Antibody Fv variants against plastocyanin

The target is a plastocyanin from Hyphomicrobiales, possibly a single domain of the full protein.

Target sequence: MTGALLVTGVQATGHLVSQKGRAFQPGSLTIQRGETVVIVNDDSDLLHHLYVESEAFSYDSGDQVPGSRTAVTFPQTGMFQVLCGIHPKMKLNVRVN

Starting Fv: VH: QVQLQESGPGLVKPSETLSLTCTVSGFSEKGYSDHWVRQAPGKGLEWLGVIYSSGYISYNTPFTSRLTISVDTSKNQFSLKLSSVTAADTAVYYCARRKYDSDTHWGQGTLVTVSS VL: EIVLTQSPDFQSVTPKEKVTITCRASQSVDRMLHWYQQKPDQSPKLLIKHASTLASGIPSRFSGSGSGTDFTLTINSLEAEDAATYYCQQTVSVHATFGQGTKLEIK

In silico complex, binder last:
């Protein structure tokens, strides 16, 4: 229990989400402020297009080719939706504590 | 103003390799894809393949064994090589650059004739 | 492989008339369906992007509609310069395939 080696308190490890079957997998997650979510396009023949629009920040990946990895950092607490501009029913809900 | 221009030989002998280059000017954005499209005389548009600015490449299925698309980012150029050509490869060849949510930019096209 | 099938293949029309061209996709392309105009000896020209958005500089007589598998290009009051071949294209796949084309002639 004692002897934690966390000098900074922020680790380089990210949260991994797959775009597969025209869906985010998992469809929701909880992270801490300042953490990064890595989204991988696991649909071998499809483009995706990740974006986030909110009052706190915005992000737009452009076209996500098969196998691409897209990193999104969430700088503010709250509830955010990550969307696909190509597949409007695709939603990822991110709670940032 | 964005301009694309195809260049290369207009006549290629059967069994040889068709080689074209597209030069892009006036484009400074990121996150684009570069496409080759051809059109045989009197026929429709045929998509050949793509290279993304990320380096991702994909070819239309009938061309996977004969087609190579490459890029020289220092010269703002991308290229097409199609090996083992026949008369069926006679067409106008177009290059195009696409960016999501933006209009696609096309070259004017160049006719390549495959003949002895 | 996503196949786009246009209808009709050919249509002869009178100026001022309304023209409708359809494009059907073999599987859903959502709204990633684009319309091109091509005049003889010219490059394809983008008319409509994402099913219904007019491209820059395109006259308002052109419009597009649809989502999923069924799409329509409409020319509300045809002008003589609209004589051309029209293609649909999908970009939901990395293979950005085209429909077979619809040729419009005036008169």
């Amino acid at each position: 229990m004692t002897g934690a080696l966390l000098v900074t308190g922020v680790q380089a490890t990210g949260h991994l989400v797959s775009q597969k079957g025209r869906a985010f997998q998992p469809g929701s997650l909880t992270i801490q402020r300042g953490e990064t979510v890595v989204i991988v396009n696991d649909d071998s023949d499809l483009l995706h297009h990740l974006y986030v629009e909110s009052e706190a920040f915005s992000y737009d990946s452009g076209d996500q080719v098969p196998g691409s990895r897209t990193a999104v950092t969430f700088p503010q607490t709250g509830m955010f939706q990550v969307l696909c501009g190509i597949h409007p029913k695709m939603k990822l809900n991110v709670r940032v504590n | 103003q964005v301009q694309l221009q195809e260049s290369g030989p207009g006549l290629v002998k059967p069994s040889e390799t068709l080689s074209l280059t597209c030069t892009v000017s006036g484009f400074s954005e990121k996150g684009y894809s570069d496409h080759w499209v051809r059109q045989a005389p009197g026929k429709g548009l045929e998509w050949l393949g793509v290279i993304y600015s990320s380096g991702y490449i994909s070819y239309n299925t009938p061309f996977t064994s004969r087609l190579t698309i490459s890029v020289d980012t220092s010269k703002n150029q991308f290229s097409l090589k199609l090996s083992s050509v026949t008369a069926a490869d006679t067409a106008v060849y177009y290059c195009a650059r696409r960016k999501y949510d933006s209009d696609t930019h096309w070259g004017q096209g160049t006719l390549v004739t495959v003949s002895s | 492989e996503i196949v786009l099938t246009q209808s009709p293949d050919f249509q002869s029309v009178t100026p001022k008339e309304k023209v409708t061209i359809t494009c059907r996709a073999s599987q859903s392309v959502d709204r990633m369906l684009h319309w091109y105009q091509q005049k003889p000896d010219q490059s394809p020209k983008l008319l409509i992007k994402h099913a219904s958005t007019l491209a820059s500089g395109i006259p308002s007589r052109f419009s597009g509609s649809g989502s999923g598998t069924d799409f329509t290009l409409t020319i509300n009051s045809l002008e003589a310069e609209d004589a051309a071949t029209y293609y649909c294209q999908q970009t939901v796949s990395v293979h950005a395939t085209f429909g077979q084309g619809t040729k419009l002639e005036i008169k």

The site consists mostly of loops. It offers the nonpolar side chains of L47, V65, P66 and I86, the rings of H49 and H87, and the charges of R22, D45 and D63. Binder residues are always marked heavy or light, unmarked residues belong to the target, and numbering is sequential along each chain. All structures and binding outcomes here are predictions, with nothing measured. Each variant is built on and compared with the template, the best design so far.

Variant 1. Light V92W replaces a CDR-L3 valine that rests against H87 and shares a backbone hydrogen bond with L47. The replacement is computed to be strongly unfavorable. No reliable bound arrangement emerges, so the new contacts are unknown. The indole may be too large for a spot where the two backbones meet.

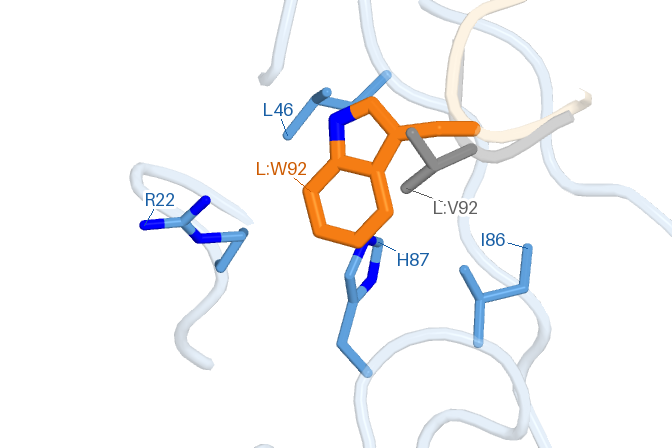
Light V92W near target R22, L46, I86 and H87, with the old side chain gray, the new one orange and target residues blue. Here and below, any dashes link polar atoms that lie close in one sampled model; the discussion ignores those that don't recur across predictions.

Variant 2. Light D30E lengthens a CDR-L1 acid that forms a salt bridge with R22 and touches H87 and P88. The computed effect is favorable, and this variant becomes the template. The glutamate keeps the bridge and now lies against I86 and H87. Its extra methylene probably lets it cover nonpolar surface while still reaching the arginine.

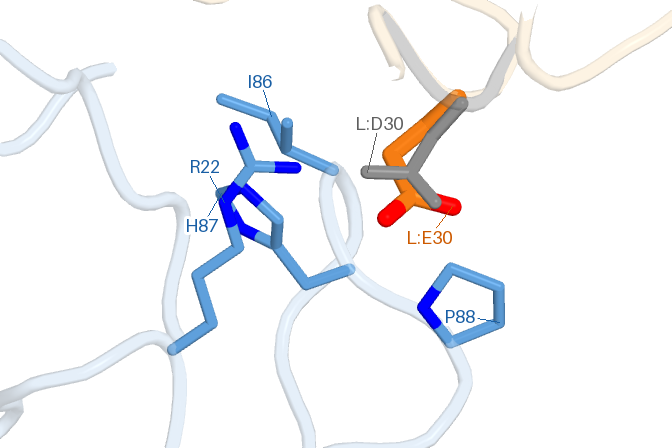
Light D30E with target R22, I86, H87 and P88.

Variant 3. Light S93R replaces a CDR-L3 serine that hydrogen-bonds to the D45 backbone. It is computed to be unfavorable. The arginine pairs with D45 and touches L46, but light S28 and light E30 lose their bonds to R22, and light V94 loses its backbone bond to D45. One new salt bridge apparently does not repay those losses.

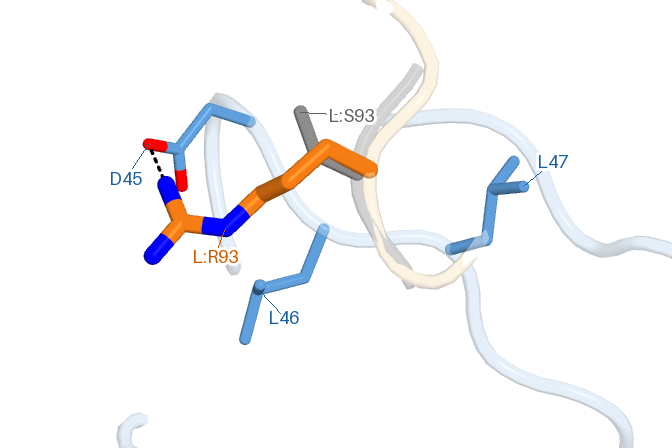
Light S93R with target D45, L46 and L47.

Variant 4. Heavy S58A changes a CDR-H2 residue with no lasting target contact, while heavy Y100F removes the hydroxyl from a CDR-H3 ring lying on H49. Together they are computed to be favorable, and both enter the template. The phenylalanine covers G85 as well as H49, the alanine stays off the target, and light V94 gains contact with D45. A less polar ring may suit this patch, though neither replacement is tested alone.

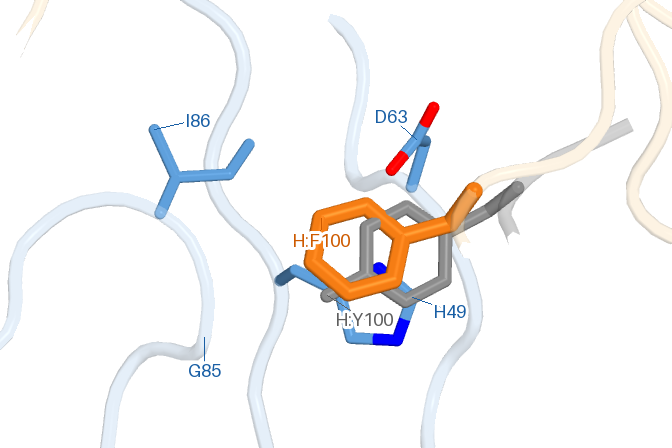
Heavy Y100F with target H49, D63, G85 and I86.

Variant 5. Heavy R98S replaces the CDR-H3 salt-bridge partner of D63, light S93T alters the serine bonded to the D45 backbone, and light H95P replaces a histidine that grazes D45. The set is computed to be strongly unfavorable. The new serine and proline make no persistent contact, the threonine only brushes the target, and heavy Y52 leaves L47. Losing the bridge is a plausible cause, but proline could also distort CDR-L3.

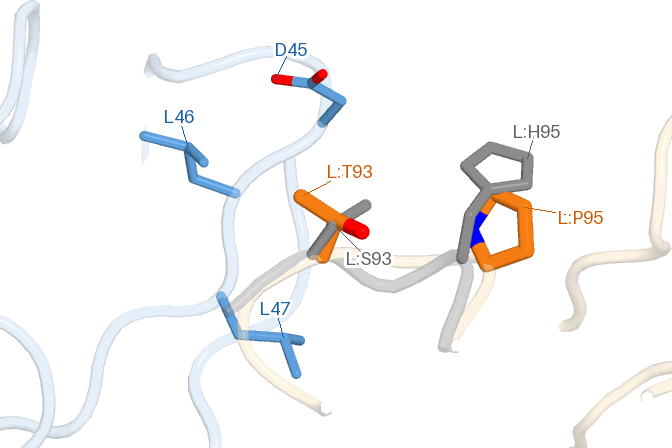
Light S93T and light H95P with target D45, L46 and L47.

Variant 6. Heavy S54R changes a CDR-H2 serine that skims V65, and light S28P changes a CDR-L1 serine whose backbone bonds to R22. Computation finds the pair very unfavorable. The new arginine has no steady partner, and the proline retains the backbone bond. These small contact changes do not explain so large a penalty.

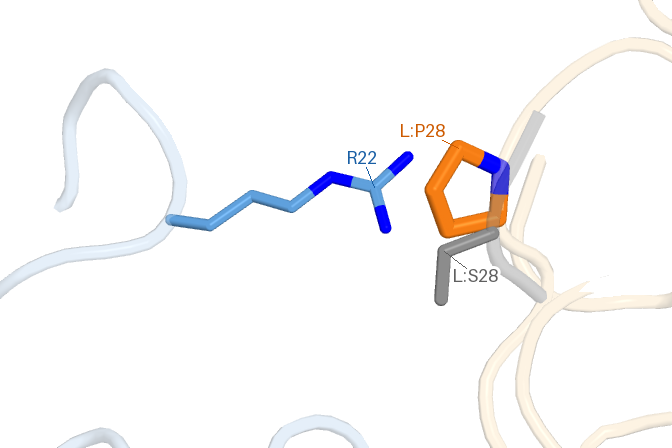
Light S28P with target R22.

Variant 7. Light E30S shortens and neutralizes the residue that pairs with R22 and touches H87. The result is computed to be strongly unfavorable. The serine hydrogen-bonds to the I86 backbone instead, and heavy F100 shifts from G85 to G62. A short neutral side chain seems unable to stand in for the charge and reach of glutamate.

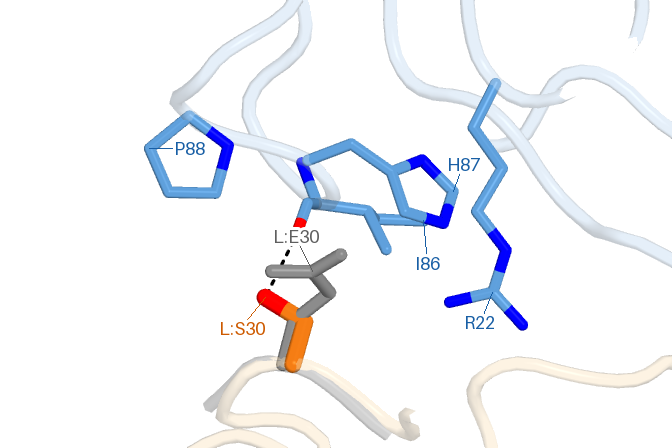
Light E30S with target R22, I86, H87 and P88.

Variant 8. Light S28Y puts an aromatic ring on the residue whose backbone bonds to R22. This is computed to be unfavorable. The bond survives, while heavy F100 again trades G85 for G62. That distant change suggests the bulkier residue alters how the Fv sits, although no local contact explains the cost.

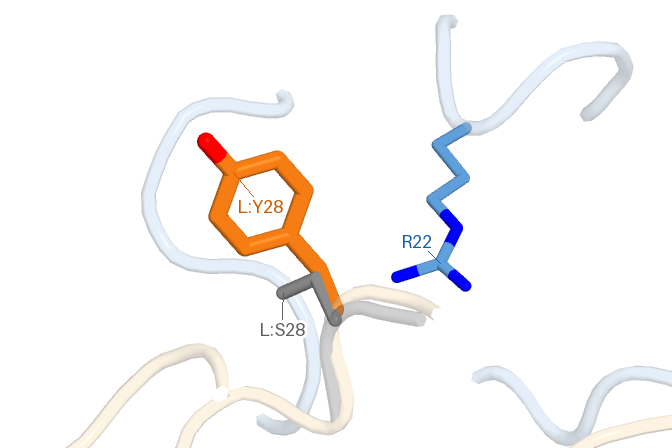
Light S28Y with target R22.

Variant 9. Heavy R98L removes the charge paired with D63, and light M32W enlarges a CDR-L1 residue resting on I86. The computed outcome is strongly unfavorable. The tryptophan keeps I86 and adds a hydrogen bond to its backbone, but the leucine makes no lasting contact and heavy F100 loses H49 and G85. The missing salt bridge, crowding by the indole, or both could be responsible.

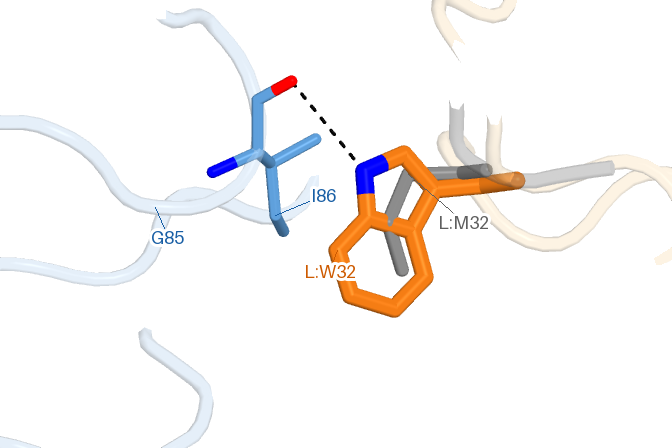
Light M32W with target G85 and I86.

Variant 10. Light T91Y, light V92H and light V94L enlarge three CDR-L3 residues. In the template, light T91 grazes L47, light V92 bonds to the L47 backbone and touches H87, and light V94 bonds to the D45 backbone while contacting D45, L47 and P66. The combination is computed to be highly unfavorable. The complex cannot be modelled with confidence, which, as in variant 1, may mean that this loop has little room for bulk.

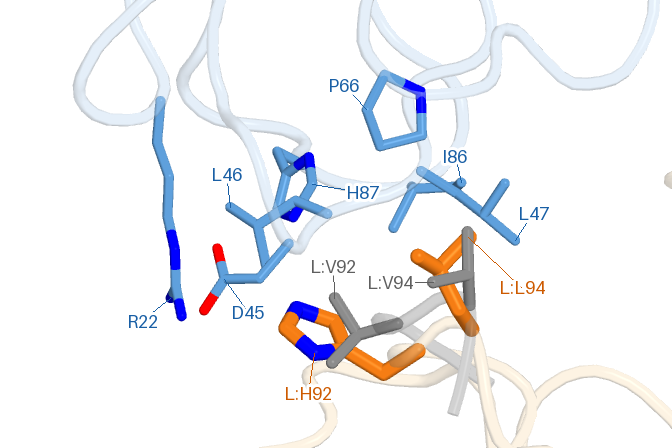
Light V92H and light V94L with target R22, D45, L46, L47, P66, I86 and H87.

Variant 11. Light E30D restores the starting aspartate where glutamate pairs with R22 and touches H87. The reversal is computed to be strongly unfavorable. Both contacts persist, and the only loss is the packing of light V94 against D45. The shorter acid may tug the light chain out of position, but the contacts hardly account for the size of the effect.

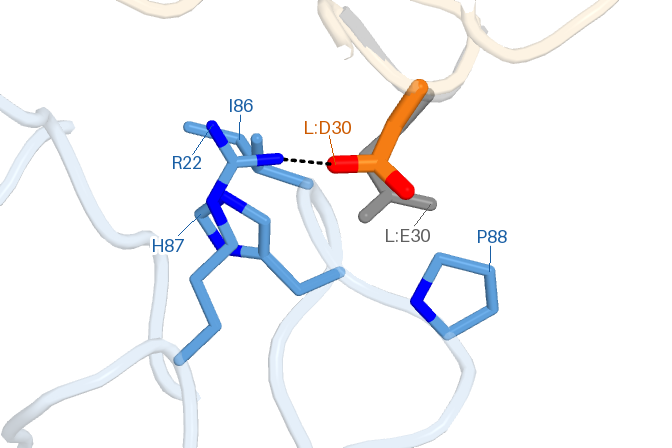
Light E30D with target R22, I86, H87 and P88.

Variant 12. Heavy S54G removes the side chain skimming V65, light E30N neutralizes the partner of R22, and light V94I enlarges the valine set against D45, L47 and P66. Their joint effect is computed to be very unfavorable. The asparagine keeps only H87. The isoleucine retains its backbone bond but now lies on V65 and P66, and heavy Y52 also loses L47. Both the broken salt bridge and the reduced cover of L47 may contribute.

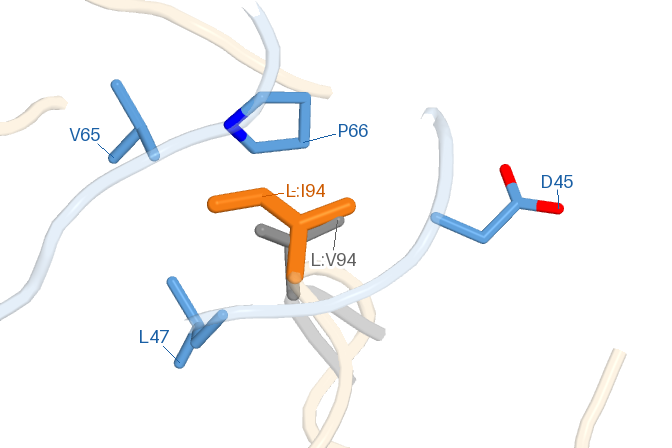
Light V94I with target D45, L47, V65 and P66.

Variant 13. Heavy F100N removes the ring on H49 and G85, light V94R replaces the valine on D45, L47 and P66, and light H95K replaces the histidine grazing D45. This variant is computed to be strongly unfavorable. The arginine gains a salt bridge with D45 and a bond to the S44 backbone, yet it and heavy Y52 both leave L47. The asparagine touches only G62, and both light-chain bonds to R22 disappear. As in variant 3, pairing with D45 seems not to offset losses elsewhere.

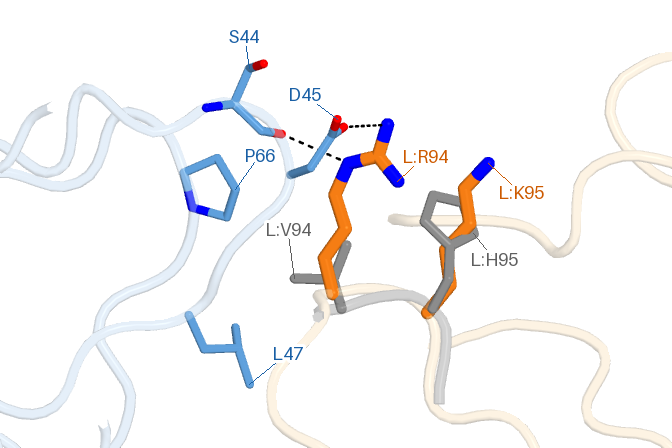
Light V94R and light H95K with target S44, D45, L47 and P66.

Variant 14. Heavy G31D in CDR-H1 and heavy D101Y in CDR-H3 change residues with no stable target contact, while light S93T replaces the serine bonded to the D45 backbone. The three are computed to be favorable together and pass into the template. Heavy D31 touches G62, and heavy Y101 lies against and hydrogen-bonds to D60, on a target strand. Light T93 only brushes its neighbors on the target, and the light-chain bonds to R22 lapse. Exchanging an acid for a hydrogen-bond donor near D60 plausibly helps, but its share is not isolated.

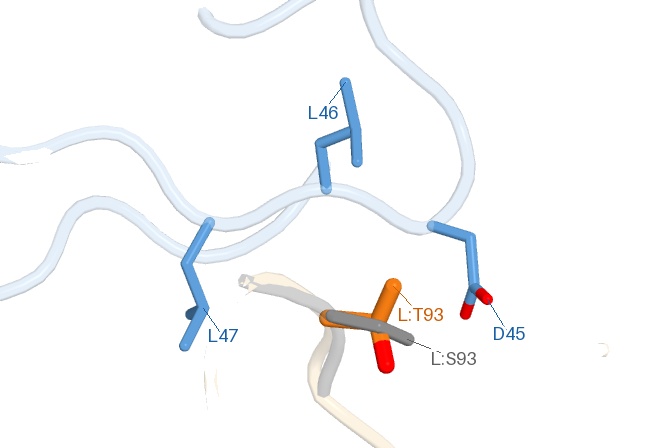
Light S93T with target D45, L46 and L47.

Variant 15. Light E30D shortens a glutamate that now rests on I86 and H87 without a salt bridge. The computed change is unfavorable. Aspartate regains the bridge to R22, and light S28 its backbone bond, but the packing on I86 and H87 is lost. Reach therefore appears to matter here beyond charge pairing alone.

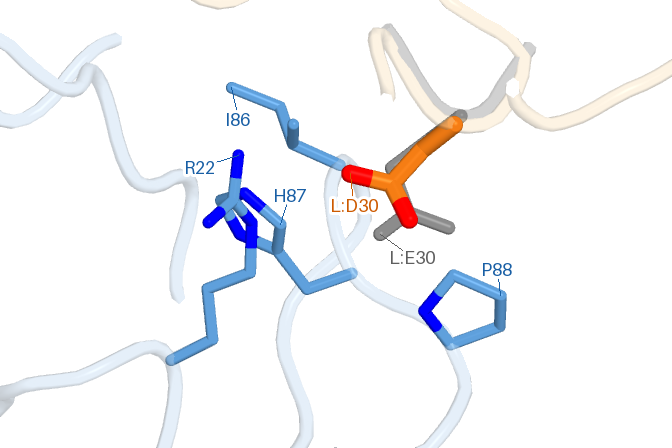
Light E30D with target R22, I86, H87 and P88.

Variant 16. Heavy Y52V shrinks a CDR-H2 residue that spans L47 and V65. It is computed to be strongly unfavorable. The valine scarcely reaches V65 and heavy D31 loses G62, although heavy Y101 picks up H49. The broad ring is probably needed to cover both nonpolar side chains.

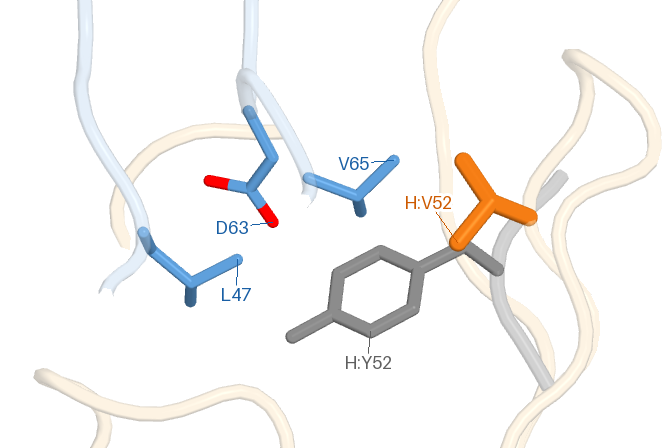
Heavy Y52V with target L47, D63 and V65.

The best design is variant 14, which carries heavy G31D, S58A, Y100F and D101Y together with light D30E and S93T. It is computed to be far more favorable than the start, and its interface is predicted with confidence.

Final Fv: VH: QVQLQESGPGLVKPSETLSLTCTVSGFSEKDYSDHWVRQAPGKGLEWLGVIYSSGYIAYNTPFTSRLTISVDTSKNQFSLKLSSVTAADTAVYYCARRKFYSDTHWGQGTLVTVSS VL: EIVLTQSPDFQSVTPKEKVTITCRASQSVERMLHWYQQKPDQSPKLLIKHASTLASGIPSRFSGSGSGTDFTLTINSLEAEDAATYYCQQTVTVHATFGQGTKLEIK

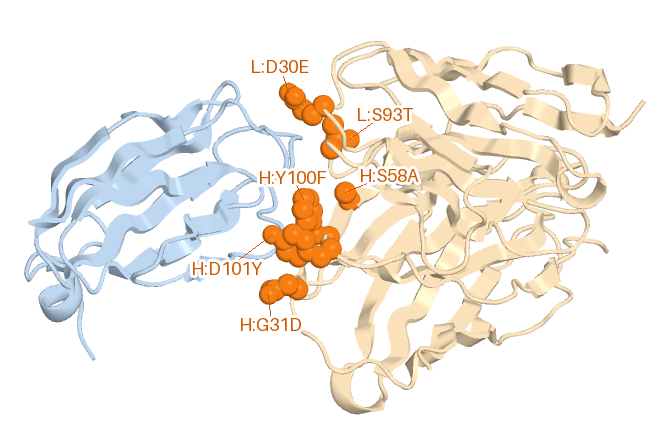
The final complex, with the target pale blue, the binder pale orange and side chains that differ from the start as orange spheres.

Against this target, the predictions favor aromatic cover from the heavy chain: heavy Y52 and heavy Y56 over L47, V65 and P66, and heavy F100 over H49, G85 and I86. They also favor meeting the target's acids with heavy R98 at D63 and heavy Y101 at D60. Of these positions, only heavy 52 is tested alone.

In the light chain, they favor compact valines at 92 and 94, where the backbone bonds to L47 and D45, and glutamate over aspartate or serine at 30, which joins light M32 on I86. They disfavor bulky residues at light 92, tyrosine at light 28, changes that uncover L47, and CDR-L3 arginines that gain D45 at the expense of existing contacts.